User: Which surface of the putative bacterial translation initiation factor SUI1 does this nanobody cover?

Target: MSDDSLVYSTGSGRINQQKEKSITPSDGYARVRRETKGRKGKGVIVISGLGLDNKALKELAKKLKKTCGSGGSVVDETIEVQGDKRDVIQQVLEKAGFKVKFTGG

Starting nanobody: QVQLVESGGGLVQAGGSLTLSCVASGRTDDIHAMGWFRQAPGKEREFVAAIHLYLDVKNYADSVKGRFTISRDDAKNTVYLQMNSLKPEETAVYYCAASLNPGDMRRLSDVDYWGQGTQVTVSS

Here is the predicted structure of the unmutated complex.
Amino acid sequence: MSDDSLVYSTGSGRINQQKEKSITPSDGYARVRRETKGRKGKGVIVISGLGLDNKALKELAKKLKKTCGSGGSVVDETIEVQGDKRDVIQQVLEKAGFKVKFTGG
Amino acid sequence: QVQLVESGGGLVQAGGSLTLSCVASGRTDDIHAMGWFRQAPGKEREFVAAIHLYLDVKNYADSVKGRFTISRDDAKNTVYLQMNSLKPEETAVYYCAASLNPGDMRRLSDVDYWGQGTQVTVSS
Repeated sequence: MSDDSLVYSTGSGRINQQKEKSITPSDGYARVRRETKGRKGKGVIVISGLGLDNKALKELAKKLKKTCGSGGSVVDETIEVQGDKRDVIQQVLEKAGFKVKFTGG
Repeated sequence: QVQLVESGGGLVQAGGSLTLSCVASGRTDDIHAMGWFRQAPGKEREFVAAIHLYLDVKNYADSVKGRFTISRDDAKNTVYLQMNSLKPEETAVYYCAASLNPGDMRRLSDVDYWGQGTQVTVSS
């Protein structure tokens, strides 16, 4: 508890560094859904449930974008990848250790 | 079944350096993170550093950032902890840890396999 990067608080207030420790834990499944609203038939794949901090999310997103050959970004605790290459996305997520649930159906 | 074997522990003077290594063997295909925890006498085991083996993402406890470096060789079954500028309070048994879980390995509950531990003693 005596770490310089953690602000010690004597009150009931919250320490800013807790944001990086408040990651929703993974149950081992990446949840994948397709979202098409306002996309002219070109969808975005939204990947959630990853249990990864921002640094790890950015690295996973990088691998997904490279393998899919498309754009994408980290949004909060999710990754969005343009297009609809479900099979490629599943393969990358499985290499990262996730089982995959498709939840957009 | 996975076995983790640590080496590289020993006695070093304050300000000195040590490199720990950990070799994983057995059914290692499902290991997604490896790392290090430590336990000083009379204290709870605490996180030190971890690396996600596919993503190559490294995480450190705040107390060791800038002084410790986790790395792995190209074979991915061995991880290293380079410990520089060691302090007496870092005297502890250092445990290699591995996780089958794809998330970050930061808590004791995230660890699926432990090594036997290697003693590091930092003298004043």

Reply: It covers two helical stretches, around Lys55 to Lys63 and Val92 to Ala96, plus loop residues including Leu52, Asp53, Gly97 and Phe98. The binder's CDR2 lies against the helices, while CDR1 and CDR3 reach the loops. Numbering is sequential along each chain, not an antibody scheme. All structures here are modeled, so every effect on binding is a prediction rather than a measurement.

User: With that design as the baseline, what does Y54W+D104K do to the binder?

Reply: It is predicted to impair binding. In CDR2, Trp54 keeps tyrosine's contacts with target Lys63, Lys95 and Ala96 and adds Val92. In CDR3, Asp104's hydrogen bonds to the target backbone at Gly51 and Asp53 disappear, and Lys104 meets target Ile23 instead. The pose shifts, also costing binder Asn59 its hydrogen bond to target Lys55.

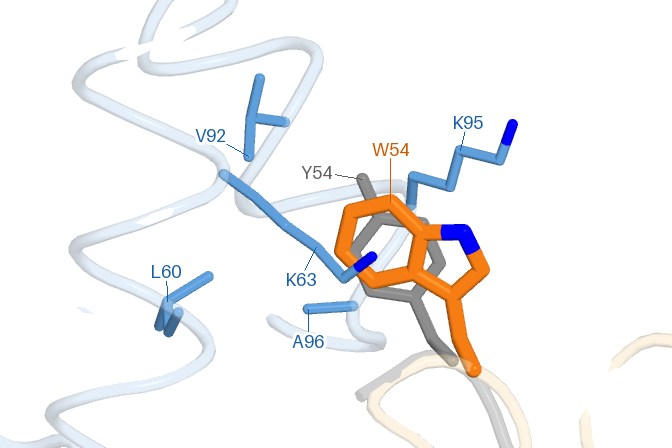
Y54W near target Lys63, Val92, Lys95 and Ala96, with the old side chain gray, the new one orange and target residues blue. The close-ups each come from a single predicted structure, whose polar contacts are dashed; the text follows the consensus of the predictions, so the two can differ.

User: What about Y54L+G103L+D104A?

Reply: This variant is predicted to impair binding severely, with no reliable placement on the target. It removes the ring at 54 and Asp104's hydrogen-bonding side chain, and adds bulk where Gly103 skims target Leu50, Gly51 and Leu52. Any of these could contribute.

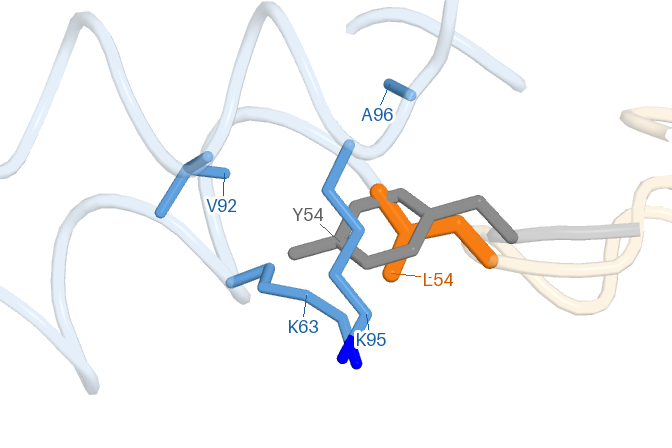
Y54L beside target Lys63, Val92, Lys95 and Ala96.

User: And V57P+N59K, both in CDR2?

Reply: Binding is predicted to be greatly impaired, and the pose becomes uncertain. In the baseline, Val57 rests against target Lys55, Ala56 and Glu59, while Asn59 hydrogen-bonds to Lys55. Proline may distort the loop, and the new lysine could repel that target lysine.

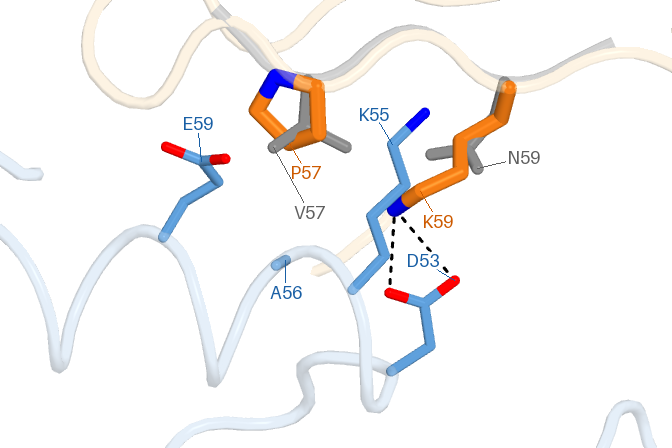
V57P+N59K with target Asp53, Lys55, Ala56 and Glu59.

User: How does Y54V+L55E+P102N fare?

Reply: It is predicted to impair binding heavily, leaving no dependable pose. Besides shrinking Tyr54, it puts a charge where Leu55 meets target Ala56, Glu59, Leu60 and Lys63. It also replaces Pro102, which lies against target Gly28, Gly97 and Phe98. Lost nonpolar contact is a plausible cause.

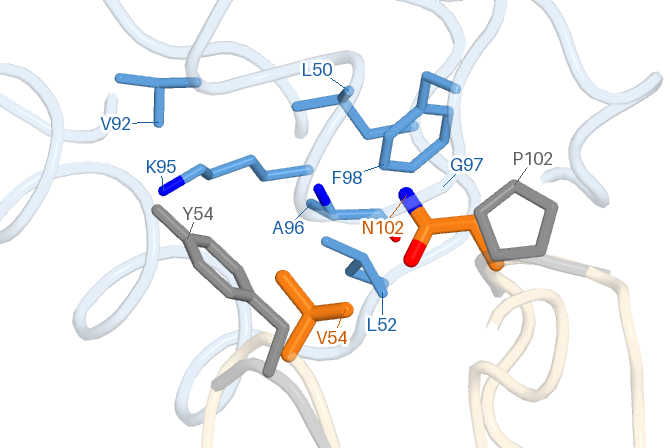
P102N and Y54V overlaid on the baseline pose, near target Val92, Ala96, Gly97 and Phe98.

User: What happens with L55P+G103P?

Reply: The prediction is sharply impaired binding, with no settled pose. Proline lacks leucine's reach toward target Leu60, and it stiffens the backbone where Gly103 skims target Gly51. Both loops may lose their fit.

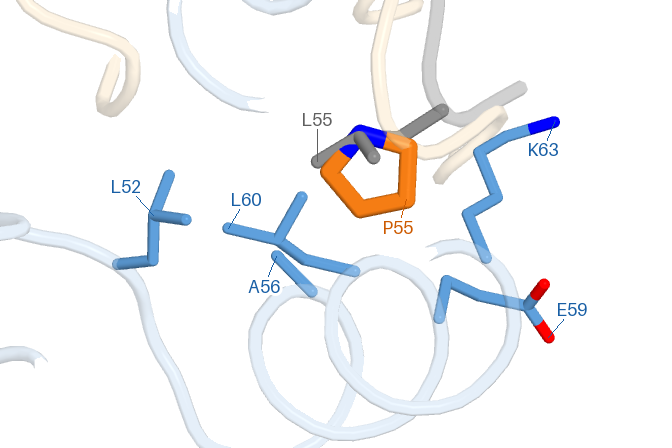
L55P overlaid on the baseline pose, with target Ala56, Glu59, Leu60 and Lys63.

User: What does H32Y+Y54F+N101R do?

Reply: It is predicted to impair binding. In CDR1, Tyr32 adds target Ala96 to histidine's contact with Gly97, and Phe54 adds target Val92. However, Arg101 loses asparagine's faint touch on target Ser26, and Asp104 loses its backbone hydrogen bond to target Gly51. Touching more residues is evidently not enough.

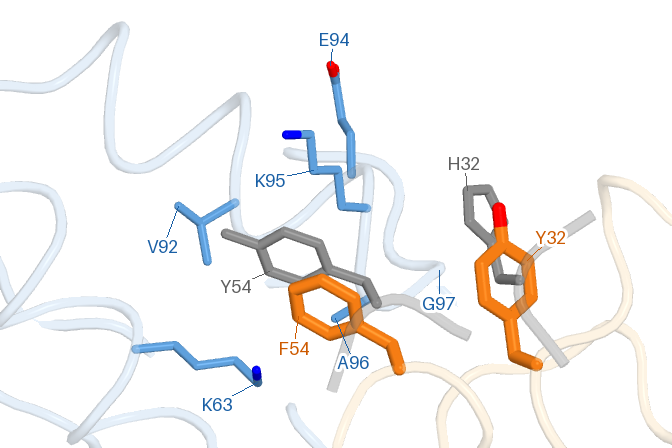
Y54F and H32Y near target Lys63, Val92, Ala96 and Gly97.

User: And Y54G+N59G+G103S?

Reply: A large impairment of binding is predicted. Gly54 only grazes target Lys63 and Lys95, Gly59 loses the hydrogen bond to target Lys55, and Ser103 remains marginal. Leu55, Pro102 and Asp104 also shed contacts, suggesting that stripping CDR2 side chains loosens the wider interface.

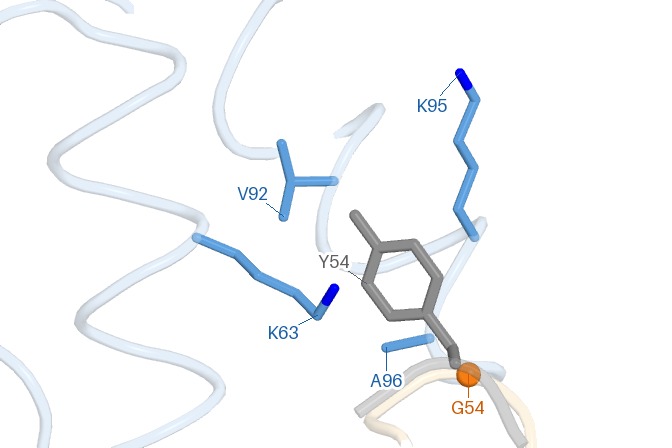
Y54G facing target Lys63, Val92, Lys95 and Ala96.

User: What about N101R+G103I+D104K in CDR3?

Reply: Binding is predicted to stay about the same, so the baseline stands. Lys104 forms a salt bridge with target Asp53, replacing a like-charge pairing, while Arg101 and Ile103 find no lasting partner. As the pose shifts, binder His52 gains a hydrogen bond to target Ala96's backbone, but Leu55, Asn59 and Pro102 lose contacts. Gains and losses may cancel.

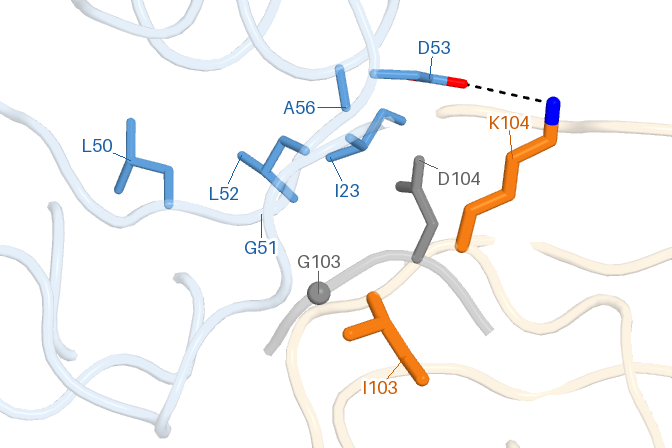
D104K and G103I near target Gly51, Leu52 and Asp53.

User: How about Y54R+K58S+P102N?

Reply: This is predicted to impair binding greatly, and no trustworthy pose emerges. Arg54 would bring positive charge near target Lys63 and Lys95, and Asn102 would remove the proline ring beside target Phe98. Binder Lys58 bonds to target Lys55 through backbone, so serine's effect is harder to judge.

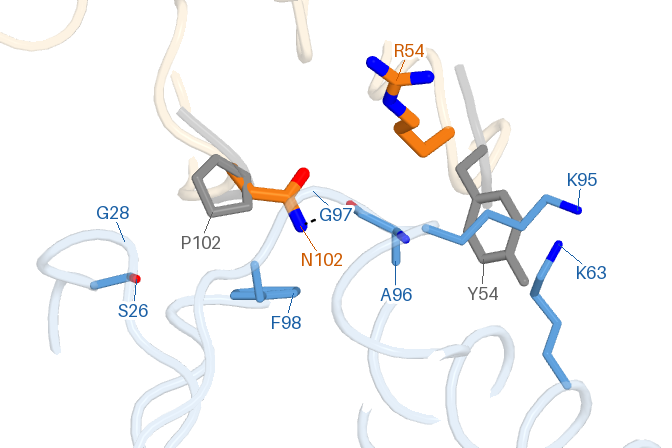
P102N and Y54R with target Lys63, Lys95, Gly97 and Phe98.

User: And Y54W+R106P?

Reply: The pair is predicted to impair binding. Trp54 again adds target Val92, but Pro106 in CDR3 gives up arginine's salt bridge to target Asp53. Leu55, Asn59 and Pro102 lose the same contacts as in the earlier tryptophan variant, although those losses also occur without tryptophan.

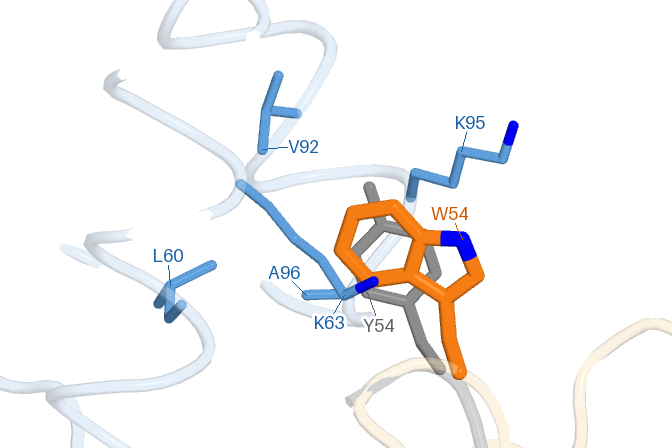
Y54W among target Leu60, Lys63, Val92, Lys95 and Ala96.

User: What does H52Q+L100A do?

Reply: It is predicted to improve binding and becomes the baseline. In CDR2, His52's contact with target Ala96 gives way to Gln52 brushing target Leu52 and Ala56. Position 100 in CDR3 has no stable target contact before or after. The pose shifts, Asp104 disengages and Pro102 leaves target Gly28, while Tyr54 now reaches target Val92. These contacts do not clearly explain the gain.

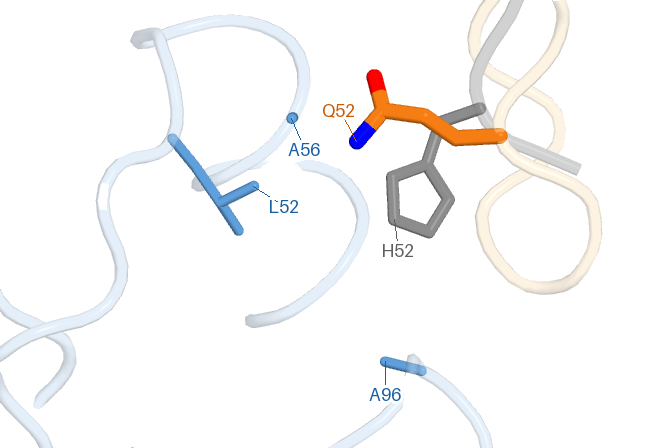
H52Q with target Leu52, Ala56 and Ala96.

User: From there, what about I31T+H32K in CDR1?

Reply: Binding is predicted to be strongly impaired. Neither residue at 31 holds a target contact. His32 in this baseline touches target Ala96 and Gly97, whereas Lys32 keeps only Gly97. That small change hardly explains so large an effect.

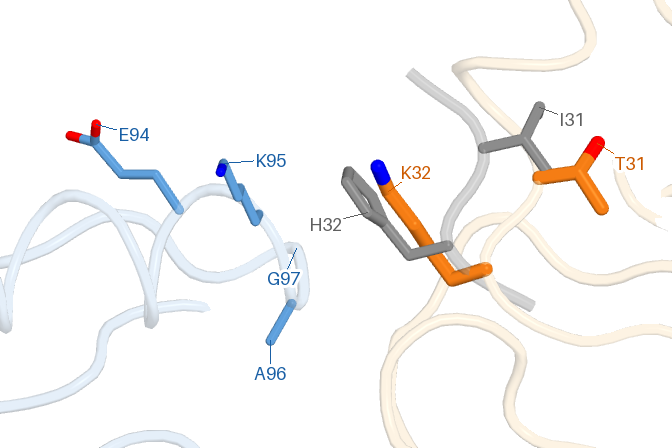
H32K and I31T near target Glu94, Lys95, Ala96 and Gly97.

User: And V57R+K58Y+P102I?

Reply: The variant is predicted to impair binding severely and has no reliable pose. Arg57 would place a long, charged side chain by target Lys55, Tyr58 may disturb the backbone bond to that lysine, and Ile102 may fit target Gly97 and Phe98 less well than proline.

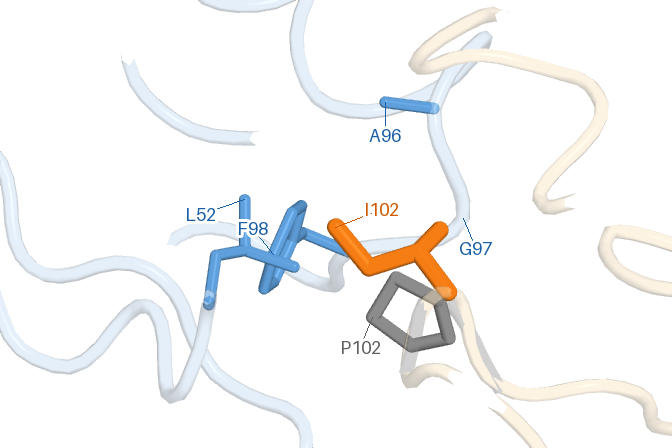
P102I overlaid on the baseline pose, with target Leu52, Ala96, Gly97 and Phe98.

User: What happens with L55K+N59H+A100K?

Reply: Greatly impaired binding is predicted, with the binder's placement unresolved. In the baseline, Asn59 only grazes target Asp53 and Ala100 has no regular partner. Suspicion therefore falls on exchanging Leu55 for a charged residue beside target Ala56 and Leu60, though that replacement is not isolated.

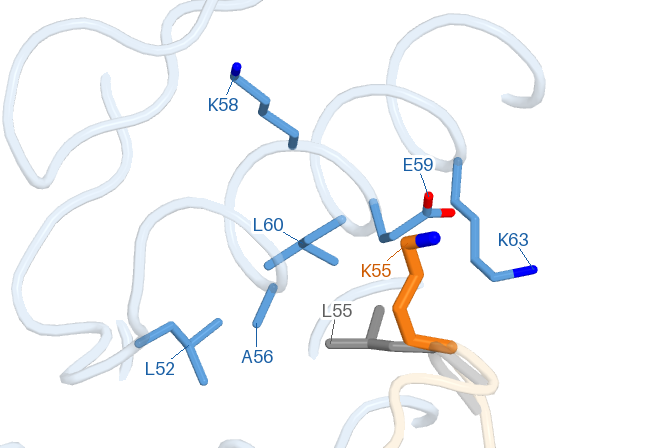
L55K overlaid on the baseline pose, near target Ala56, Glu59, Leu60 and Lys63.

User: How does Y54P+N59K fare?

Reply: It is predicted to impair binding drastically, again without a credible pose. Proline probably cannot span target Lys63, Val92, Lys95 and Ala96 as tyrosine does. Lys59 replaces only a faint contact with target Asp53, but it may contribute too.

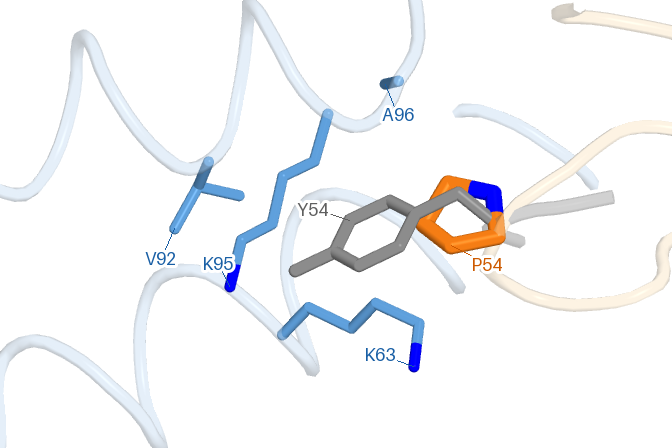
Y54P overlaid on the baseline pose, with target Lys63, Val92, Lys95 and Ala96.

User: What about H32K+L55D?

Reply: Binding is predicted to be heavily impaired, and the pose is undetermined. Lys32 replaces the ring beside target Ala96 and Gly97. Asp55 would put a short, charged side chain against target Leu60 and near target Glu59, plausibly a poor substitute for leucine.

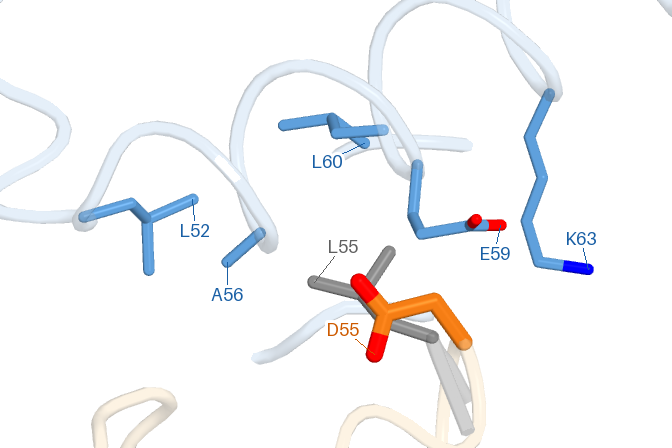
L55D overlaid on the baseline pose, beside target Ala56, Glu59, Leu60 and Lys63.

User: And H32K+N101G+D104S?

Reply: This combination is predicted to improve binding and becomes the baseline. Lys32 keeps target Gly97 but loses Ala96. Gly101 lightly touches both, where asparagine had no stable contact, and position 104 stays disengaged. Tyr54 gains a backbone hydrogen bond to target Lys63. Smaller CDR3 residues may let the binder settle better. Since H32K also appears in poorer variants, its effect may depend on its partners.

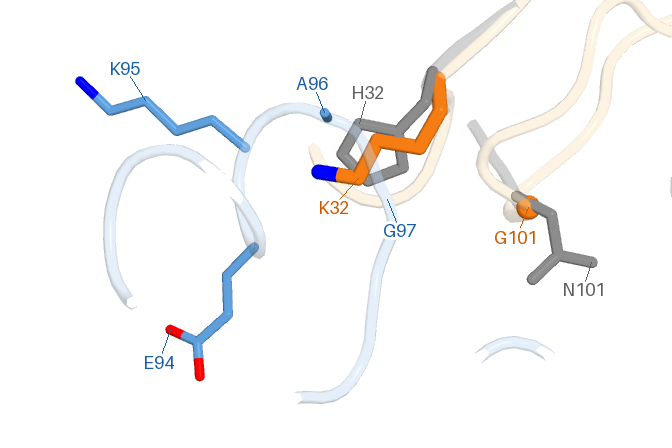
H32K and N101G near target Ala96 and Gly97, with the two binders superimposed.

User: What does D29S+I31T do?

Reply: It is predicted to leave binding essentially unchanged, and it is not carried forward. Neither CDR1 position has a lasting target contact before or after, which fits the outcome.

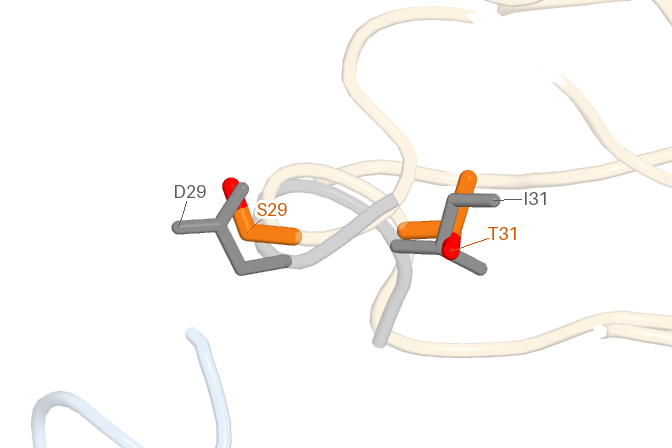
D29S+I31T, with no target residue close enough to be drawn.

User: Which design is best overall?

Reply: The one carrying H32K+H52Q+L100A+N101G+D104S. It is predicted to bind far better than the start, and its modeled interface is confident.

Final nanobody: QVQLVESGGGLVQAGGSLTLSCVASGRTDDIKAMGWFRQAPGKEREFVAAIQLYLDVKNYADSVKGRFTISRDDAKNTVYLQMNSLKPEETAVYYCAASAGPGSMRRLSDVDYWGQGTQVTVSS

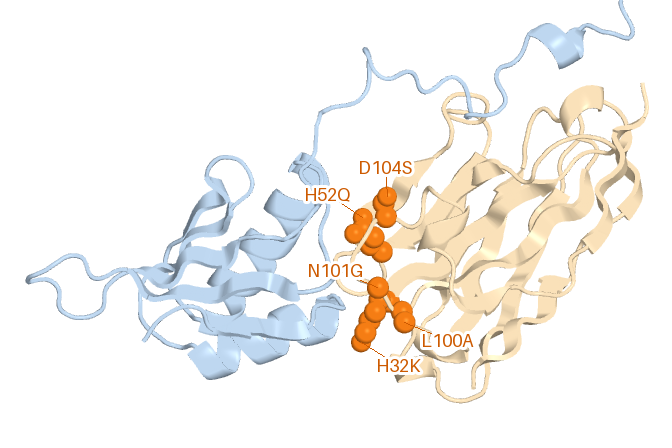
The final complex, with the target pale blue, the binder pale orange and side chains that differ from the start as orange spheres.

User: So what does this target want from a binder?

Reply: The predictions favor a largely nonpolar CDR2 face against the helices. That means tyrosine at binder position 54, spanning target Lys63, Val92, Lys95 and Ala96. Beside it, Leu55 covers target Ala56, Glu59 and Leu60, and compact Val57 meets target Lys55, Ala56 and Glu59. Backbone hydrogen bonds link binder Lys58 to target Lys55, and Tyr54 to target Lys63. At the adjoining loop, binder Pro102 sits against target Gly97 and Phe98, with Lys32 also touching Gly97.

Around this core, the predictions favor glutamine at 52 and small residues at 100, 101 and 104. They disfavor charge or proline at 54, 55 and 57, shrinking Tyr54, and replacing Pro102. Even variants with other aromatics at 54 fall short. Because every variant combines replacements, these preferences are inferred from patterns rather than from isolated effects.